# Mutating a minibinder against a Methanobrevibacter RelE/ParE toxin

An isoleucine on a loop marks this site on a type II toxin-antitoxin RelE/ParE family toxin from Methanobrevibacter. It offers a hydrophobic contact among mostly polar and charged neighbors, and an 82-residue helical minibinder is modelled against it.

Target: MIIKIYASCPNKIRNESQLNAVLQEILGDSIIEWIYEKDFFKSLKKLDKSVLSQLLKKIKQIFLNPDVGKHLSANRKGQQEVYVADSFRLYYSFCKKENRIEFLEFSHKKHQ

Starting binder: QRSPLARARAALREILREGKPKDLRAAVRAILRRNPMTLAERASFYFDAADILKENPDQVDPDAIKYFEKLGEMARAVLEKQ

Predicted starting complex, target first:
Amino acid sequence: MIIKIYASCPNKIRNESQLNAVLQEILGDSIIEWIYEKDFFKSLKKLDKSVLSQLLKKIKQIFLNPDVGKHLSANRKGQQEVYVADSFRLYYSFCKKENRIEFLEFSHKKHQ
Amino acid sequence: QRSPLARARAALREILREGKPKDLRAAVRAILRRNPMTLAERASFYFDAADILKENPDQVDPDAIKYFEKLGEMARAVLEKQ
Repeated sequence: MIIKIYASCPNKIRNESQLNAVLQEILGDSIIEWIYEKDFFKSLKKLDKSVLSQLLKKIKQIFLNPDVGKHLSANRKGQQEVYVADSFRLYYSFCKKENRIEFLEFSHKKHQ
Repeated sequence: QRSPLARARAALREILREGKPKDLRAAVRAILRRNPMTLAERASFYFDAADILKENPDQVDPDAIKYFEKLGEMARAVLEKQ
């Protein structure tokens, strides 16, 4: 056998082209589509490799099962949340009709 | 005003008119991000994309045709489970 080792995480996300390539790699051949908010992309540019790696692993879990995140209410109704690296939260939504995930926000739980 | 499916088809044809794309899969995904549509419409688009690629054999890798046919079948399978 050849052991398929998905993916060495890049050290940094430098631009949207690279982000899209990384997301496509961890998605594989799944029929899930994704989009993201500009602020989500900007947050990823600031991350060190350790946090980025954990975020990408969590995103892969979401691609495999969009229902994994905690369903939110009130001002975030329709959104879901997962924790990353103990102190960050990833907010996303899943549109079943479109089979599409939207990555909304990635932030430290205190925003500092 | 054109439907998202019609816009996506037109965008793919324009890319192929310009020559062989450097990364066809990335180009198609960008088209789909710009043109949100239902999964049913995406299934149609994937099969339409395969047909469009067959019309332009000099601009495409034959494996790309099979890839989009596979995505179309996968989209149909998801729709049947809904």

All structures and binding outcomes here are computational predictions, not measured results. Each variant is compared with the parent sequence, the best design up to that point.

## Arg29 to Leu

Binder Arg29, in helix 2, hydrogen-bonds to target Gln24, forms a salt bridge with Glu33 and rests against Trp34. The leucine variant scores far below the parent sequence. The model cannot place it reliably, perhaps because leucine has neither the reach nor a polar group to engage this patch.

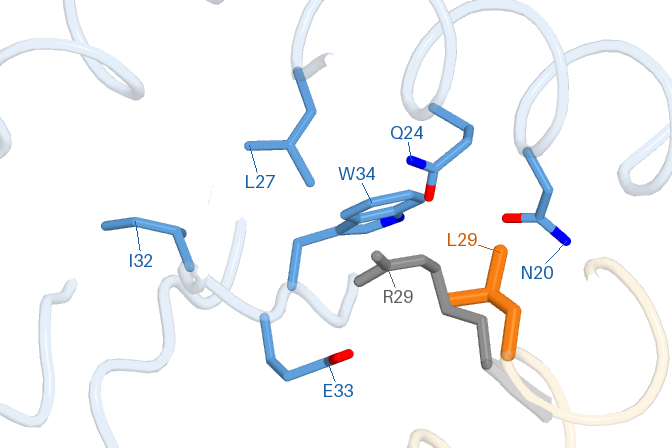
Arg29 to Leu on the parent's pose near target Gln24, Glu33 and Trp34, with the old side chain gray, the new one orange and target residues blue. Throughout, dashed lines are the polar contacts of just the one model drawn; the text counts only contacts that most of the models share.

## Leu39 to Asn

Binder Leu39, in helix 3, touches target Ile31 and Asn99 and shares a backbone hydrogen bond with Lys97. With asparagine, the predicted effect is strongly negative, and the docking becomes uncertain. An amide is probably a poor partner for the hydrocarbon side chain of Ile31.

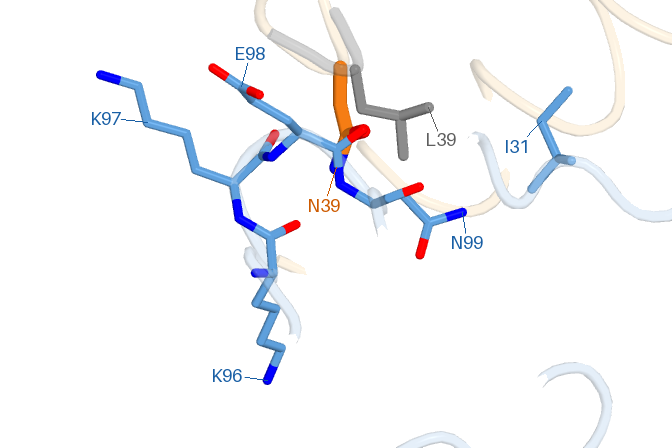
Leu39 to Asn on the parent's pose, near target Ile31, Lys97 and Asn99.

## Arg33 to Gln and Tyr46 to Phe

Binder Arg33, in helix 2, leans on target Ile35, while Tyr46, in helix 3, only grazes target Ile31 and Glu33. The pair is predicted to bind much worse, with no dependable pose. Either the lost charge or the lost hydroxyl could be responsible.

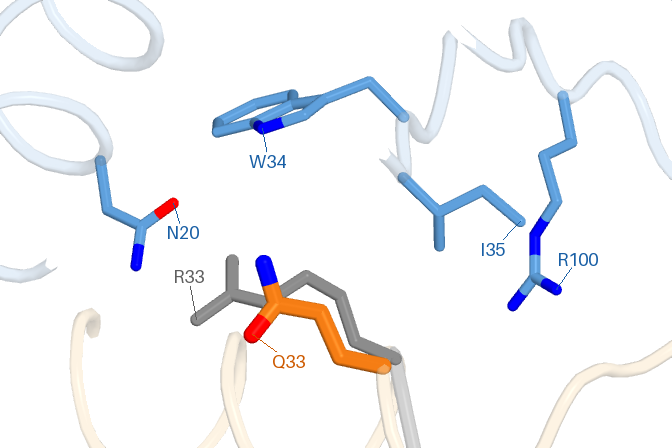
Arg33 to Gln on the parent's pose, near target Trp34, Ile35 and Arg100.

## Arg29 to Met and Lys70 to Tyr

Binder Arg29 forms a salt bridge with target Glu33, and Lys70, in helix 4, forms one with target Asp29. This variant is far less likely to bind, by the model, and its placement is unclear. Removing two positive charges that face acidic residues may be too costly.

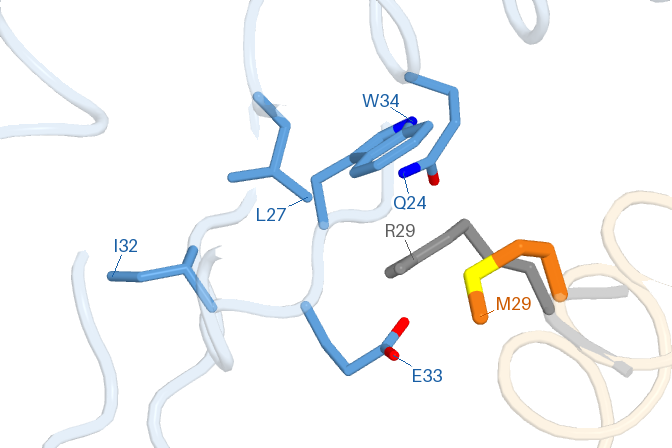
Arg29 to Met on the parent's pose, near target Gln24, Glu33 and Trp34.

## Leu39 to Asp

Aspartate replaces the binder leucine lying against target Ile31 and Asn99. The mutation is computed to be highly unfavorable, and no reliable complex emerges. A carboxylate would probably give up water here without a hydrophobic contact in return.

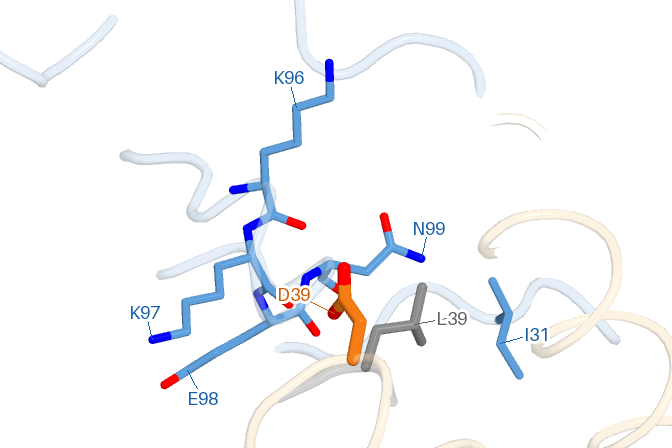
Leu39 to Asp on the parent's pose, near target Ile31, Glu98 and Asn99.

## Arg29 to Lys

Lysine takes over from the binder arginine that contacts target Gln24, Glu33 and Trp34. The variant scores about level with the parent sequence and is not carried forward. Lys29 keeps the Glu33 salt bridge and touches Gln24 without a hydrogen bond, so a long, positive side chain seems an adequate substitute. Binder Lys70 loses its salt bridge to target Asp29, suggesting that this link is dispensable.

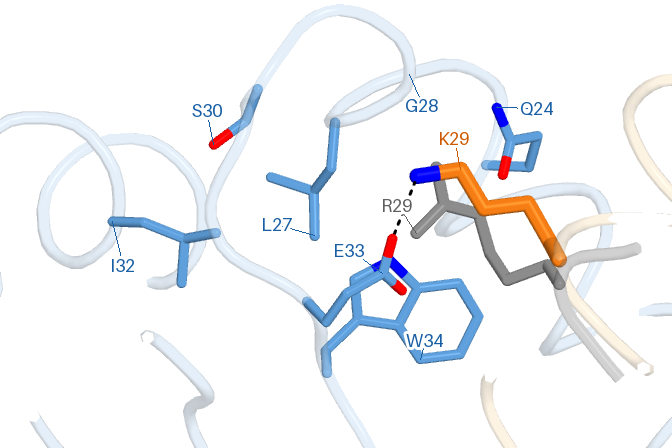
Arg29 to Lys, near target Gln24, Glu33 and Trp34.

## Leu39 to Gln and Lys70 to Arg

Binder Leu39 covers target Ile31, and Lys70 pairs with target Asp29. Predicted binding is much worse after both mutations, and the pose is unresolved. Since arginine keeps the charge, another polar residue at position 39 is the likelier cause, though it is not tested alone.

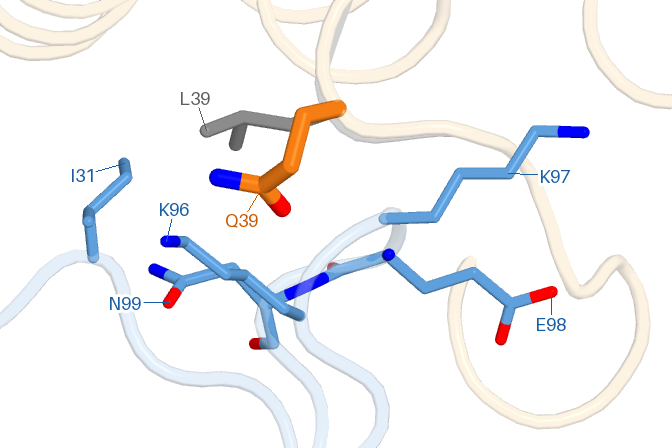
Leu39 to Gln on the parent's pose, near target Ile31 and Asn99.

## Glu73 to Lys

Binder Glu73, in helix 4, has no persistent contact with the target. The predicted effect of reversing its charge is neutral, and the parent sequence stays. Lysine makes no lasting contact either, which probably explains the tolerance. Elsewhere, binder Arg33 leaves target Ile35.

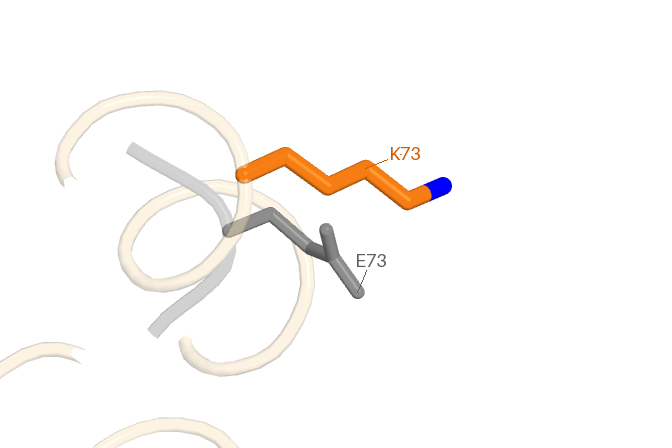
Glu73 to Lys, with no target residue close enough to draw.

## Arg42 to Pro and Leu71 to Met

Binder Arg42, in helix 3, forms a salt bridge with target Glu33 and hydrogen-bonds to the backbone of Ile31, Glu98 and Asn99. Binder Leu71, in helix 4, touches target Ile31. The variant scores far below the parent sequence and has no settled position. Proline removes that polar network and may bend the helix, although methionine could also contribute.

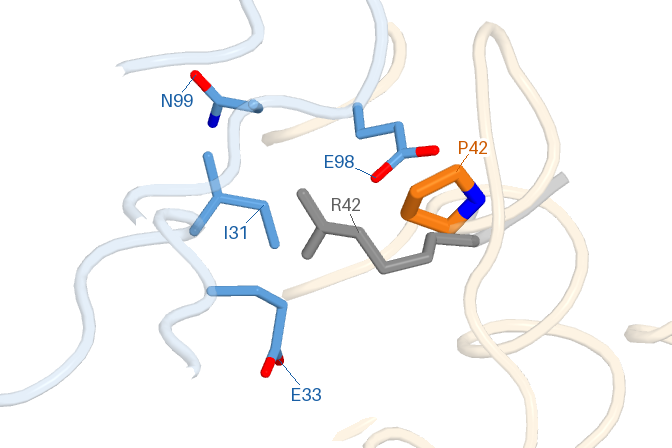
Arg42 to Pro on the parent's pose, near target Ile31, Glu33, Glu98 and Asn99.

## Arg29 to Ser and Arg33 to Pro

These binder arginines in helix 2 together reach target Gln24, Glu33, Trp34 and Ile35. Replacing both is computed to be unfavorable, leaving the docking in doubt. Serine may be too short to span the gap, and proline may disturb the helix.

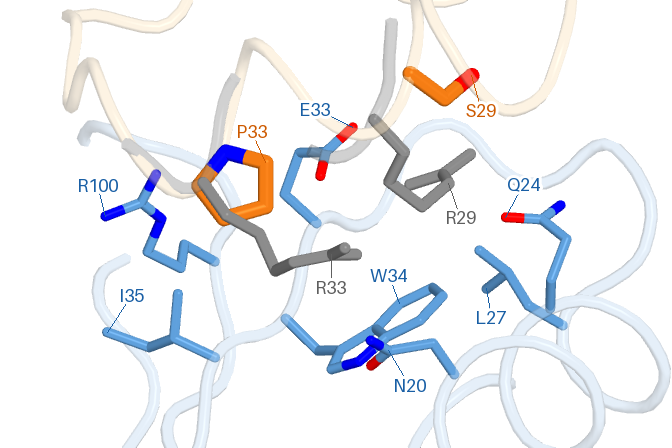
Arg29 to Ser and Arg33 to Pro on the parent's pose, near target Gln24, Glu33, Trp34 and Ile35.

## Leu71 to Tyr and Val78 to Ile

Binder Leu71 and Val78 both meet target Ile31 from helix 4. By the model, this variant is much less likely to bind, and it yields no trustworthy pose. Both replacements are larger, so crowding around Ile31 is plausible.

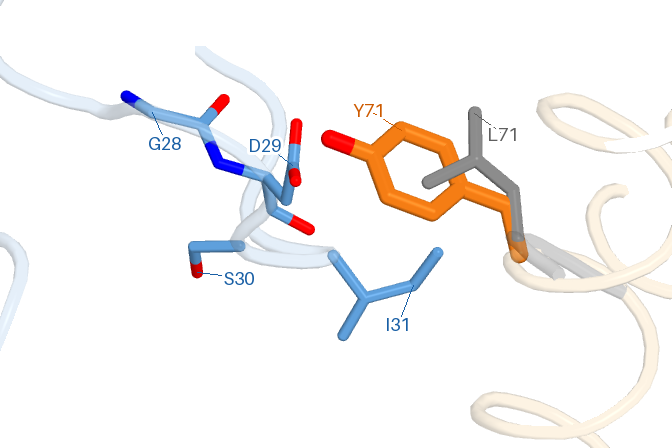
Leu71 to Tyr on the parent's pose, near target Asp29, Ser30 and Ile31.

## Pro36 to Asp and Leu71 to Asp

Binder Pro36, in the loop between helices 2 and 3, touches target Arg100, and Leu71 touches target Ile31. The predicted effect is sharply negative, with no clear binding arrangement. Aspartate at 71 would put a negative charge beside target Ile31 and Asp29, a likely penalty, but the loop mutation may share the blame.

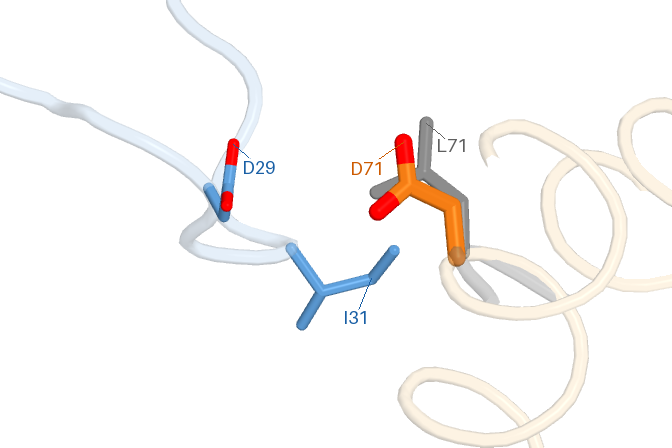
Leu71 to Asp on the parent's pose, near target Asp29 and Ile31.

## Arg29 to Tyr and Leu32 to Met

Binder Arg29 contacts target Gln24, Glu33 and Trp34. Its helix 2 neighbor Leu32 touches target Glu33 and makes a backbone hydrogen bond to Arg100. The variant is predicted to bind better and becomes the parent sequence, carrying both mutations forward.

Tyr29 lies against target Gln24 with no salt bridge, while Met32 has no consistent target contact. Binder Arg33 moves from target Ile35 to Asn20, and Thr38 leaves target Lys97. The backbone of binder Met37 now bonds to target Arg100, and that of Leu39 switches from Lys97 to Glu98. This reseating may explain the gain, but neither mutation can be credited alone.

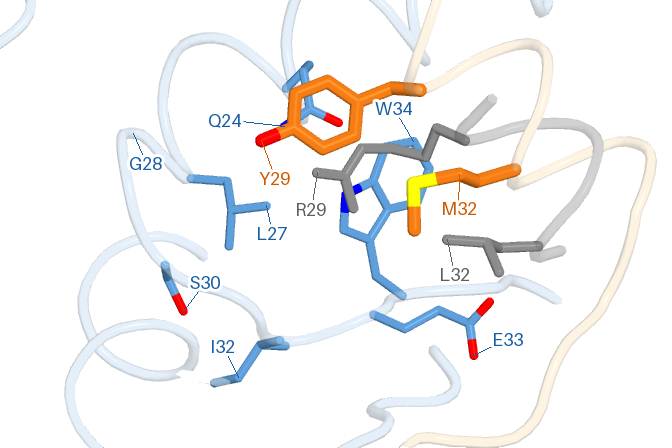
Arg29 to Tyr and Leu32 to Met, near target Gln24, Leu27 and Glu33.

## Arg25 to Tyr and Arg42 to Trp

Binder Arg25, in helix 2, hydrogen-bonds to the backbone of target Gly28. Arg42 now bonds to target Glu33 and the Glu98 backbone, close to the like charge of Arg100. The variant scores far below the new parent sequence, and the model cannot dock it convincingly. Rigid aromatic rings probably cannot reproduce the arginines' polar contacts.

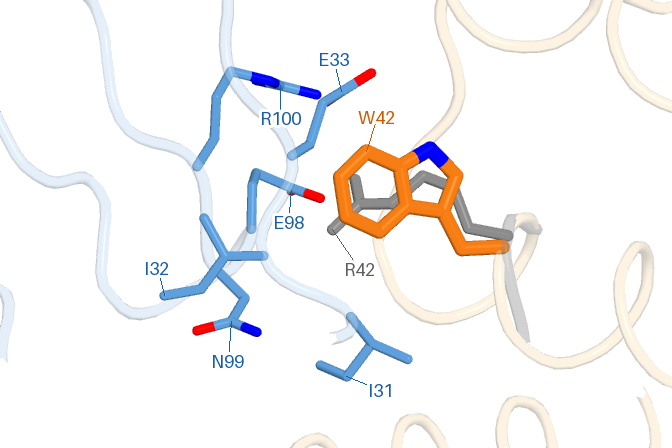
Arg42 to Trp on the parent's pose, near target Glu33, Glu98 and Arg100.

## Arg42 to Leu and Lys70 to Gln

Binder Arg42 and Lys70 form salt bridges with target Glu33 and Asp29, respectively. Neutralizing both is computed to be very unfavorable, and the pose is again uncertain. Arg42 seems the greater loss, since the Lys70 bridge disappeared harmlessly in the Lys29 variant.

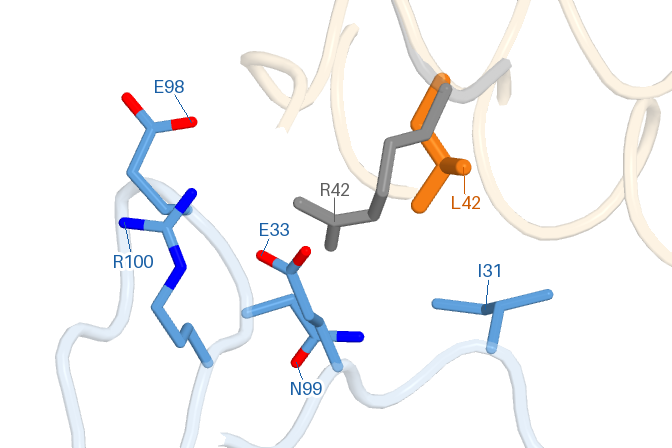
Arg42 to Leu on the parent's pose, near target Glu33, Glu98 and Arg100.

## Pro36 to Arg

In the current parent sequence, the binder's loop residue Pro36 has no stable target contact. With arginine, the design is predicted to bind much better, and the mutation is kept.

Arg36 makes no stable contact either. However, binder Tyr29 gains a contact with target Leu27 and a hydrogen bond to the Ser30 backbone, while binder Arg33 shifts from target Asn20 to Glu33. A freer loop may let helix 2 settle, but the local contacts do not explain the gain.

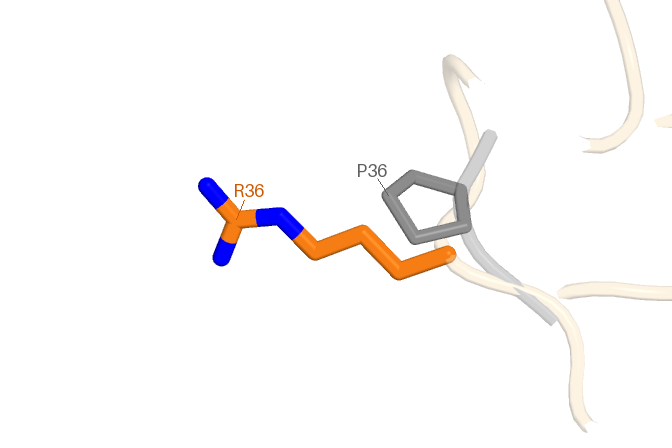
Pro36 to Arg, with no target residue close enough to draw.

## What the target wants

The best design combines Arg29 to Tyr, Leu32 to Met and Pro36 to Arg. It scores far above the starting binder, with a confidently predicted interface.

Final binder: QRSPLARARAALREILREGKPKDLRAAVYAIMRRNRMTLAERASFYFDAADILKENPDQVDPDAIKYFEKLGEMARAVLEKQ

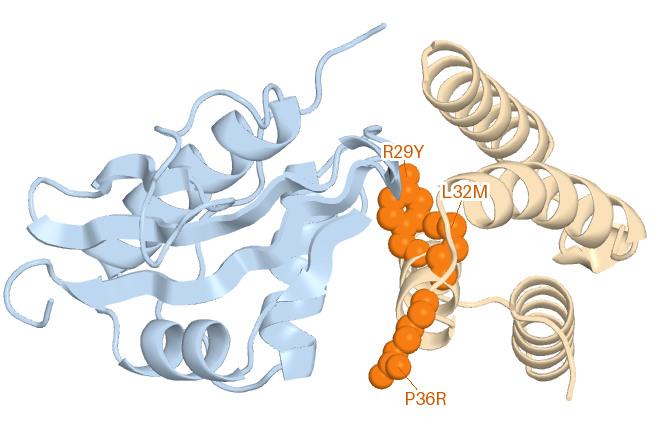
The final complex, with the target pale blue, the binder pale orange and the mutated side chains as orange spheres.

The predictions favor a snug hydrophobic cover for target Ile31, supplied in the final design by binder Tyr46, Leu71, Met74 and Val78. They also favor leucine at binder position 39, now against target Glu98 and Asn99, and arginine at 42 to link target Glu33 with the Glu98 backbone. Arg42 is only ever mutated alongside another residue, so its importance is inferred.

Binder position 29 appears to suit a long side chain with a polar tip near target Gln24: arginine, lysine or, together with Met32, tyrosine. In that last background, arginine is favored over proline at 36. Binder Arg25, Arg33, Tyr67 and Gln82 contribute contacts around the rim.

The predictions argue against polar residues at binder position 39 and against leucine at 29. From paired mutations, they also caution against losing Arg42, placing proline in the contact helices, and adding bulk or negative charge beside target Ile31.